How does a small helical protein grip a surface where nonpolar side chains lie among acids and bases? It must cover the greasy parts without stranding a charge or meeting it with a like one. That is the problem posed by this mostly helical site on an EF-hand domain protein from Synechococcaceae.

The target, possibly one domain of the full protein: MDPELQRRYRQLFRFYDVQGDGSLSVEGDFQQVAEALAARWQHRNTPFPDMLGLLLGTYAHESERRDLNHDGVVDELEFVDSHAPVVQAFLGMRPQAEAFIARAAGAFFDCLDLDCDGVLEVGDLEAYAAAYRKPTEGIRANLARMLAAFALPPDRLPRQVFLTLVEQYWFDPSPDVPGRWLFTLDCPTDASC

The starting design, a 92-residue minibinder: SEDKLYDYLQDKQFLTYIKLLSAPKSAKYAKSKEKAIKNIEKYKEKYEKLLKKRIEIVKKIKNPERKKELEEEVEFLKKQNKFDEVLKELRQ

Predicted starting complex, target first:
């Protein structure tokens, strides 16, 4: 598997690791993220999309698949190595992979899109990072970097562009793809950021 | 209908194939060699049954562009089958 994608999957694992304990679990990590995202809708006049069941079902399926030693959690090595079949399937079954991305990443987009206008703003992405208990300080700059590649205003992320960025992050090994910024964290106190 | 068969192959099988194709990688992480062999044998059987079913459905596809796409995917899936290779290594 391409070294750039391996670096991205290690970065992604650390983003998903809400507990900070080097392991991922549906209950300890993904359940509380889904609940935090759903809580943003409790004061809206617009109904929350019925995506919570889809998100949790997808995470449960992928958590079971990624748990290569069947110990009930997913560690970083398992998380990274379990992406190899997905990368190969993207190369050999592209229409199916693109349909899956559109379904799964589209559901995430819709859960963040409080105004239901097909556009995410900086505050929506900050709430996403905050649900994972991650720093938000760099989100505005990273969004601007990604949107500049599409000649778009620096603070409004259309749905289709989001799906393209997700596809880039997961499957395009080029080190300069715009999608590389999706899970990059700026950490003012960490010189390795 | 052919549209329903095509949608079934495109929408319903992707995650299942990825899950089954991940099973040979469990050999690297296994705590018990005997448990790993049993688990990989189980998933091999499921993979081969699912691939046989996919091949039979692809025979029913008449649209030449769809059929070519699906036949290339079948050849890809055959090449991704690492079950016997990993089982041989574990049994040594």

All structures and binding outcomes here are computed, not measured. The binder lays its first helix along the site, with further contacts from its second and third. Mutations are always in the binder, and each mutant is built from and compared with the running best, initially the starting design.

In the model, do asparagine in place of Asp11, tyrosine in place of Phe14 and methionine in place of Phe76 tighten or loosen the complex?

Prediction: They loosen it greatly. Phe14 originally lies against target Ala89, Gln96, Ala97 and Phe100, while Phe76 covers a patch around target Met93. An added hydroxyl may suit the largely nonpolar surroundings of position 14 poorly, but the mutant has no reliable pose to check.

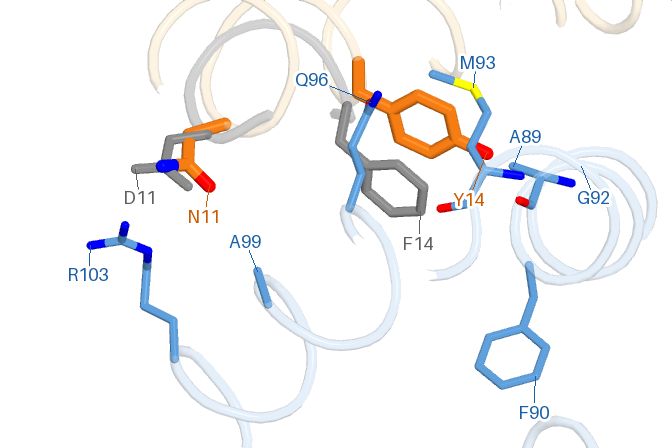
Tyrosine in place of Phe14 and asparagine in place of Asp11, overlaid on the earlier pose, with old side chains gray, new ones orange and target residues, including Ala89 and Arg103, blue. Dashes in these pictures mark polar contacts in a single prediction; a bond that most other predictions lack is treated as absent in the text.

Is a mutant with tyrosine in place of Leu21, glycine in place of Ser26 and glutamate in place of Tyr29 likely to gain or lose affinity?

Prediction: Likely to lose a great deal, and the model cannot place it with confidence. Tyr29 had hydrogen-bonded to target Asp81 and the backbone of target Leu77. Glutamate there would face target Glu78 and Asp81, suggesting repulsion, and glycine may destabilize the helix.

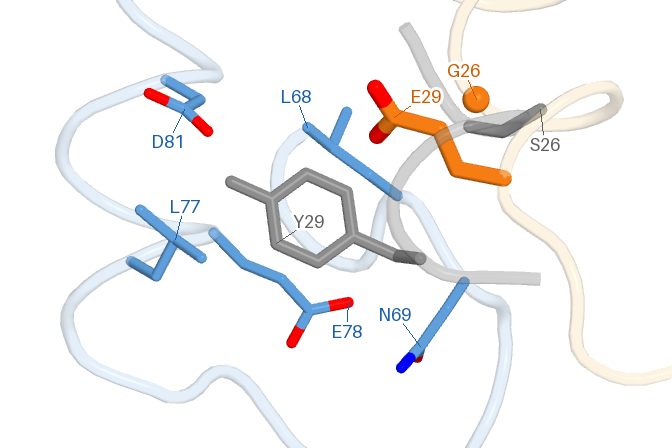
Glutamate in place of Tyr29 and glycine in place of Ser26, near target Leu68, Glu78 and Asp81.

Would leucine in place of Tyr17, asparagine in place of Ser22 and threonine in place of Leu77 make a stronger or weaker binder?

Prediction: Much weaker, with no convincing pose. Ser22 had hydrogen-bonded to target Arg65, and binder Leu77 had rested on target Met93. Disturbing either could contribute.

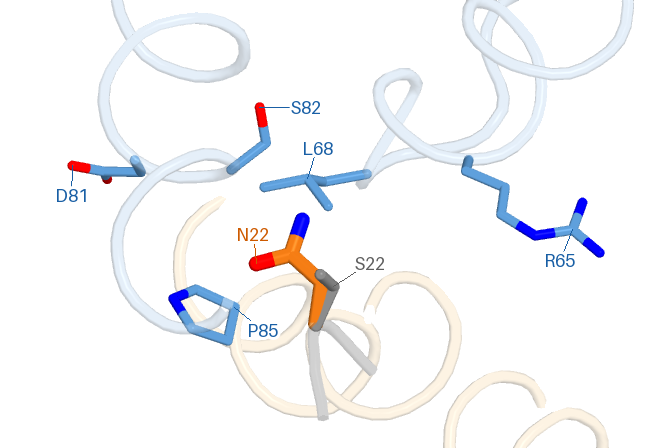
Asparagine in place of Ser22, near target Arg65 and Pro85.

Do threonine in place of Gln10, threonine in place of Phe14 and tryptophan in place of Lys19 impair binding?

Prediction: Yes, severely, and the modelled placement becomes uncertain. The original side chains supply, respectively, a hydrogen bond to target Gln96, broad nonpolar contact and a salt bridge to target Glu64. Threonine has less reach, and tryptophan has no charge.

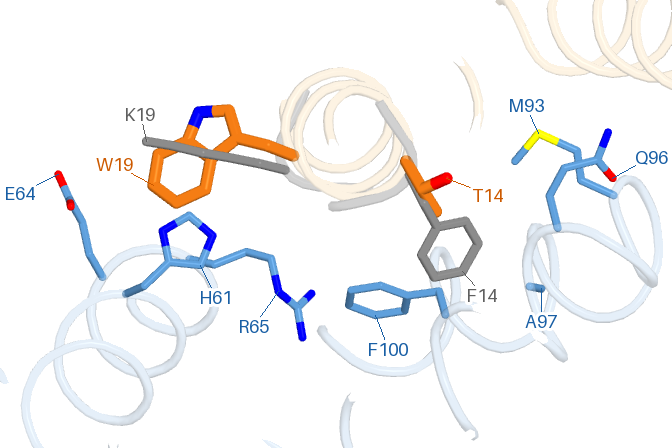
Threonine in place of Phe14 and tryptophan in place of Lys19, near target Glu64 and Phe100.

In the model, do tyrosine in place of Phe14, alanine in place of Leu15, aspartate in place of Ser26 and histidine in place of Lys31 tighten or loosen the complex?

Prediction: They loosen it sharply, leaving no trustworthy pose. Alanine probably cannot span target His61 and Phe100 as Leu15 does. Tyr14 is again a suspect, though never tested alone.

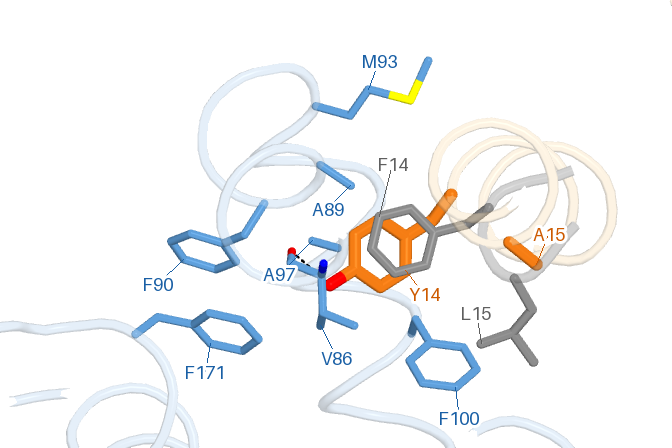
Tyrosine in place of Phe14 and alanine in place of Leu15, near target Ala89, Ala97 and Phe100.

Is affinity likely to rise or fall with methionine in place of Gln13, leucine in place of Lys25 and arginine in place of Tyr29?

Prediction: Likely to rise greatly, and this mutant becomes the running best. Arg29 trades tyrosine's hydrogen bonds for a salt bridge to target Asp81, while binder Lys28 loses its own. Leu25 meets target Leu68 and Asp81, Met13 makes no lasting contact, and binder Tyr17 settles onto target Ala89 and Met93. A cation beside the acids and a leucine beside a leucine plausibly both help.

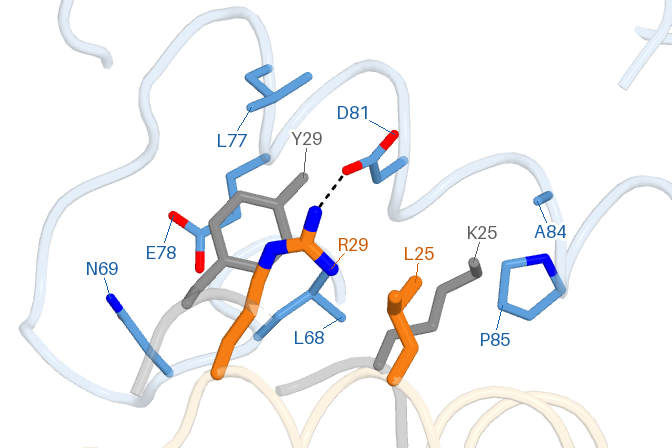
Arginine in place of Tyr29 and leucine in place of Lys25, near target Leu68, Asp81 and Pro85.

Would asparagine in place of Asp7, arginine in place of Lys19, glutamine in place of Arg54 and threonine in place of Glu73 make a stronger or weaker binder?

Prediction: Stronger, and all four carry forward. Asn7 hydrogen-bonds to target Arg103, which aspartate only grazed, and binder Gln10 joins in. Arg19 keeps contact with target Arg65 and adds target His61 and a salt bridge to target Glu64. These gains may outweigh the hydrogen bond lost between Glu73 and target Gln96. Position 54 stays out of contact.

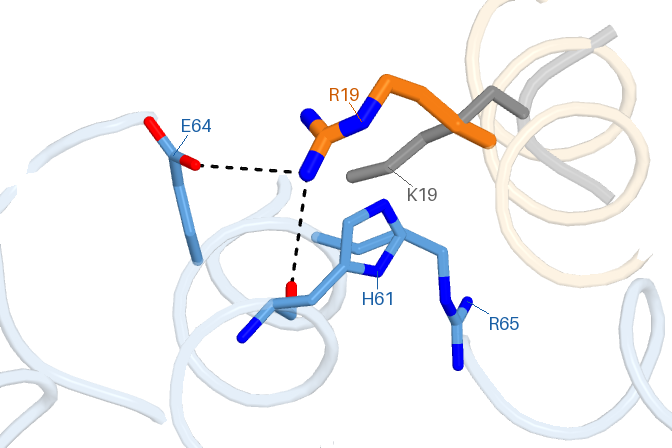
Arginine in place of Lys19, near target His61, Glu64 and Arg65.

Do tyrosine in place of Leu15, valine in place of Leu21, glutamine in place of Arg29 and phenylalanine in place of Tyr43 impair binding?

Prediction: Yes, modelled binding suffers badly. Gln29 lacks the salt bridge to target Asp81, Val21 no longer reaches target Ala89, and Phe43 has no hydroxyl for the backbone of target Arg65. Tyr15 still meets target His61 and Phe100. Several losses probably add up.

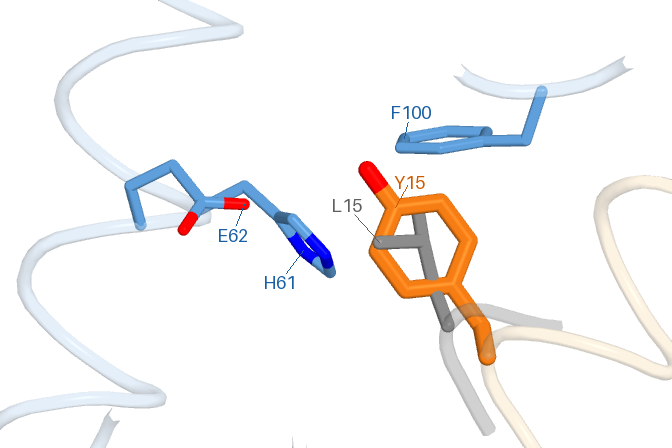
Tyrosine in place of Leu15, near target His61, Glu62 and Phe100.

In the model, do histidine in place of Gln10, leucine in place of Phe14, isoleucine in place of Leu21 and phenylalanine in place of Leu50 tighten or loosen the complex?

Prediction: They loosen it. His10 leans on target Gln96 instead of hydrogen-bonding to target Arg103, a plausible cost. Leu14 gives up target Ala89 but keeps its other nonpolar partners, Ile21 preserves leucine's contacts, and Phe50 does not engage the target.

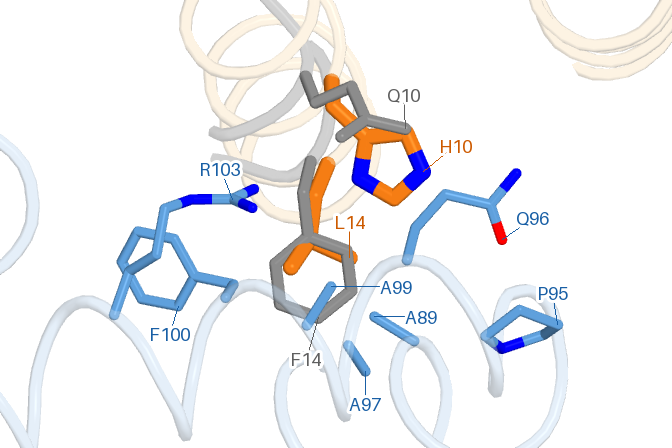
Leucine in place of Phe14 and histidine in place of Gln10, near target Gln96, Phe100 and Arg103.

Is a mutant with isoleucine in place of Asn7, arginine in place of Asp11, alanine in place of Leu25 and proline in place of Arg29 likely to gain or lose affinity?

Prediction: Likely to lose affinity, and the binder shifts position. Target Arg103 loses a hydrogen bond from Asn7 and a salt bridge from Asp11, and now faces another positive charge. Farther along the helix, Ala25 and Pro29 let go of target Leu68 and Asp81.

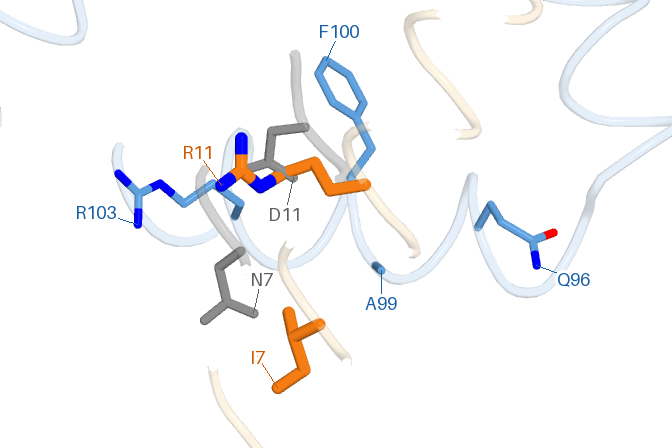
Arginine in place of Asp11 and isoleucine in place of Asn7, near target Phe100 and Arg103.

Would glycine in place of Ser1, isoleucine in place of Val58 and lysine in place of Arg91 make a stronger or weaker binder?

Prediction: Neither; expected binding is comparable, and the running best stands. These mild changes fall at positions with no persistent target contact before or after.

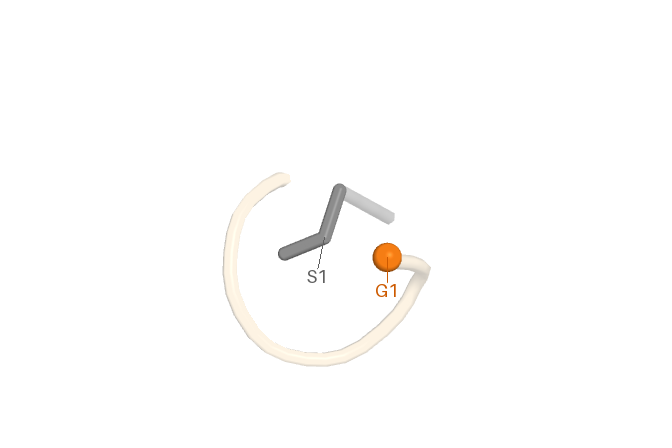
Glycine in place of Ser1, with no target residue close enough to draw.

Do lysine in place of Gln10, leucine in place of Phe14 and phenylalanine in place of Leu21 impair binding?

Prediction: Yes, computed binding is far poorer. Lys10 replaces a hydrogen bond to target Arg103 with a nearby like charge, and Leu14 and Phe21 both lose target Ala89. Repulsion may explain why this fares worse than the His10 mutant, though the two differ elsewhere too.

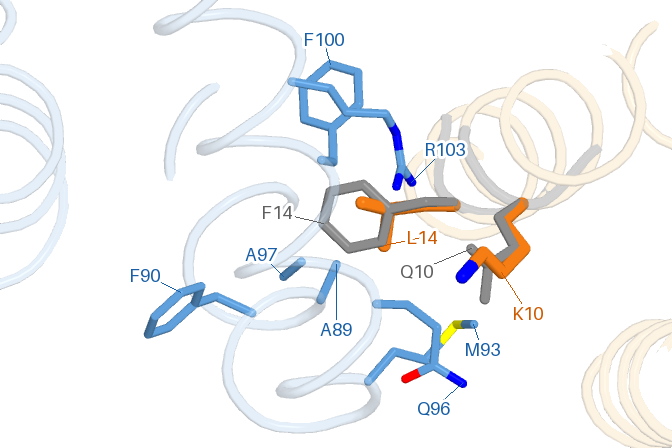
Leucine in place of Phe14 and lysine in place of Gln10, near target Ala89, Phe100 and Arg103.

In the model, do leucine in place of Tyr17, glutamine in place of Leu21 and aspartate in place of Arg29 tighten or loosen the complex?

Prediction: They loosen it. Leu17 keeps only target Met93, and Gln21 only target Pro85. Asp29 disengages, as might be expected of a short acid facing target Glu78 and Asp81.

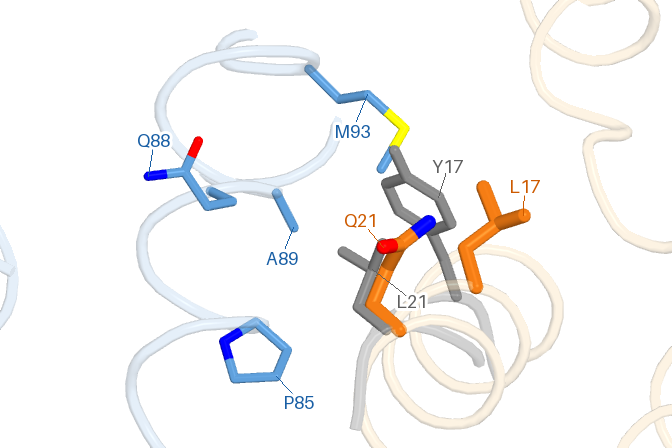
Glutamine in place of Leu21 and leucine in place of Tyr17, near target Pro85, Ala89 and Met93.

Is affinity likely to rise or fall with leucine in place of Phe14, methionine in place of Leu15 and glutamate in place of Lys42?

Prediction: Likely neither, so the running best is unchanged. Leu14 still covers target Met93, Ala97 and Phe100, and Met15 retains target His61 and Phe100, while Glu42 mostly withdraws from target His70. Leucine's acceptance here suggests that its companion mutations drove the earlier Leu14 losses.

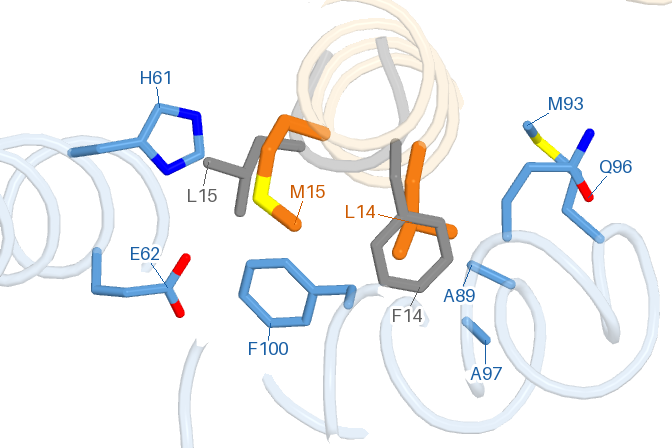
Leucine in place of Phe14 and methionine in place of Leu15, near target His61, Met93 and Phe100.

Would histidine in place of Lys4, glutamate in place of Tyr17 and arginine in place of Lys35 make a stronger or weaker binder?

Prediction: Neither, and the mutations are not kept. Glu17 touches target Ala89 and Met93 as tyrosine did, perhaps through its methylene groups, so the ring seems dispensable. Positions 4 and 35 lose only glancing contacts.

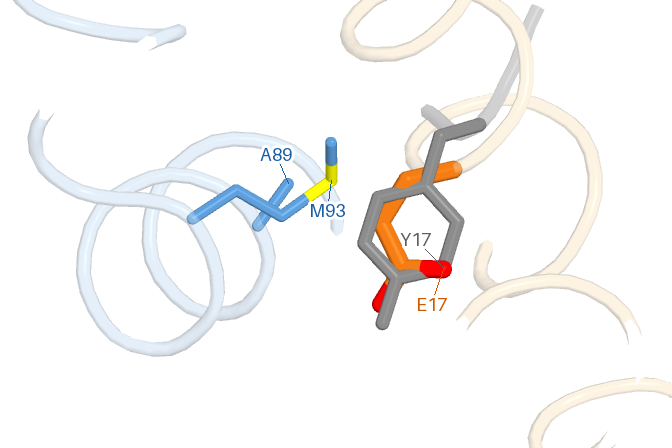
Glutamate in place of Tyr17, near target Ala89 and Met93.

Do phenylalanine in place of Tyr6, glutamate in place of Lys12 and leucine in place of Ile57 impair binding?

Prediction: No, they improve modelled binding, and this mutant becomes the running best. None of these positions steadily touches the target, before or after, so the contacts do not explain the gain. An effect on the binder's own fold is possible.

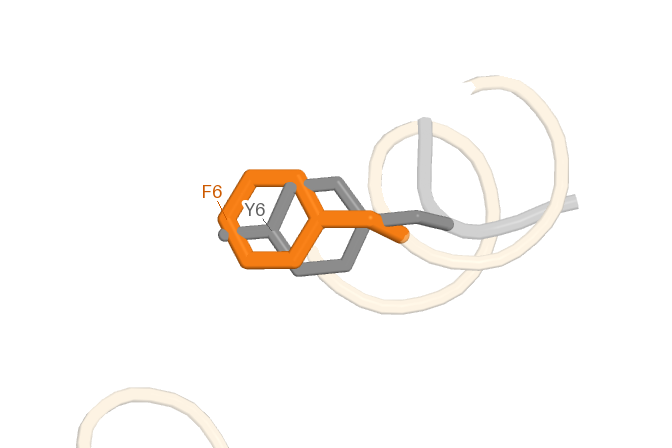
Phenylalanine in place of Tyr6, with no target residue near enough to show.

In the model, do arginine in place of Asp11, aspartate in place of Ser26 and isoleucine in place of Arg29 tighten or loosen the complex?

Prediction: They loosen it. Arg11 again puts a positive charge beside target Arg103, which also loses its hydrogen bonds from binder Asn7 and Gln10. Asp26 drops serine's hydrogen bond to the backbone of target Leu68. Ile29 still touches that leucine but cannot form salt bridges with target Asp75 and Asp81.

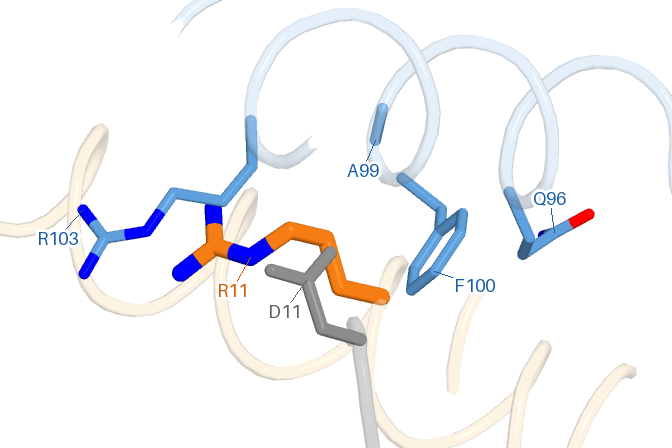
Arginine in place of Asp11, near target Ala99, Phe100 and Arg103.

Is a mutant with threonine in place of Tyr17, arginine in place of Ile18 and threonine in place of Leu21 likely to gain or lose affinity?

Prediction: Likely to lose it heavily. Ile18 had nestled against target Arg65, Val86 and Ala89. Arg18 gains a salt bridge to target Glu62 but brings its charge close to target Arg65. Thr21 loses target Gln88 and Ala89, while Thr17 keeps tyrosine's partners. The new ion pair apparently cannot offset repulsion and thinner packing.

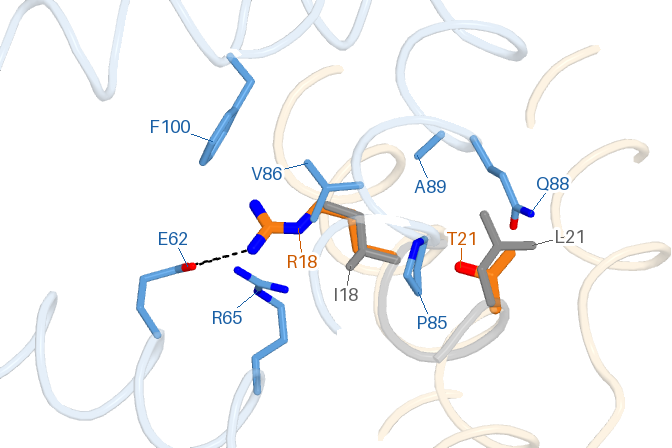
Arginine in place of Ile18 and threonine in place of Leu21, near target Glu62, Arg65 and Pro85.

The best design overall carries Met13, Leu25 and Arg29, then Asn7, Arg19, Gln54 and Thr73, and finally Phe6, Glu12 and Leu57. Its interface is confidently modelled, and it is predicted to bind far better than the starting design.

Its sequence: SEDKLFNYLQDEMFLTYIRLLSAPLSAKRAKSKEKAIKNIEKYKEKYEKLLKKQIELVKKIKNPERKKELEETVEFLKKQNKFDEVLKELRQ

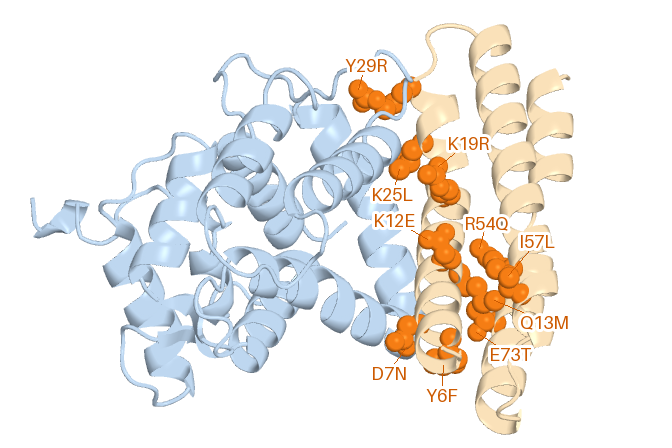
The final complex, with the target pale blue, the binder pale orange and side chains that differ from the start as orange spheres.

What, then, does this target want? The predictions favor a helix with a nonpolar middle and matched charges on either side, although no mutation is tested alone. In the middle, binder Phe14, Leu15, Ile18, Leu21 and Leu25 cover the surface formed by target Pro85, Val86, Ala89, Ala97 and Phe100, while binder Tyr17 and Phe76 meet target Met93. Leucine at 14, methionine at 15 and glutamate at 17 appear tolerated.

On one side, the predictions favor an acid and neutral hydrogen-bond acceptors around target Arg103, supplied by binder Asp11, Asn7 and Gln10. On the other, they favor arginine at 29 for target Asp75 and Asp81, with serine at 26 for the backbone of target Leu68. Along the flank, binder Arg19 pairs with target Glu64. They argue against positive charge at binder positions 10, 11 and 18, tyrosine or threonine at 14, smaller or polar side chains at 21, and giving up the positive charge at 29.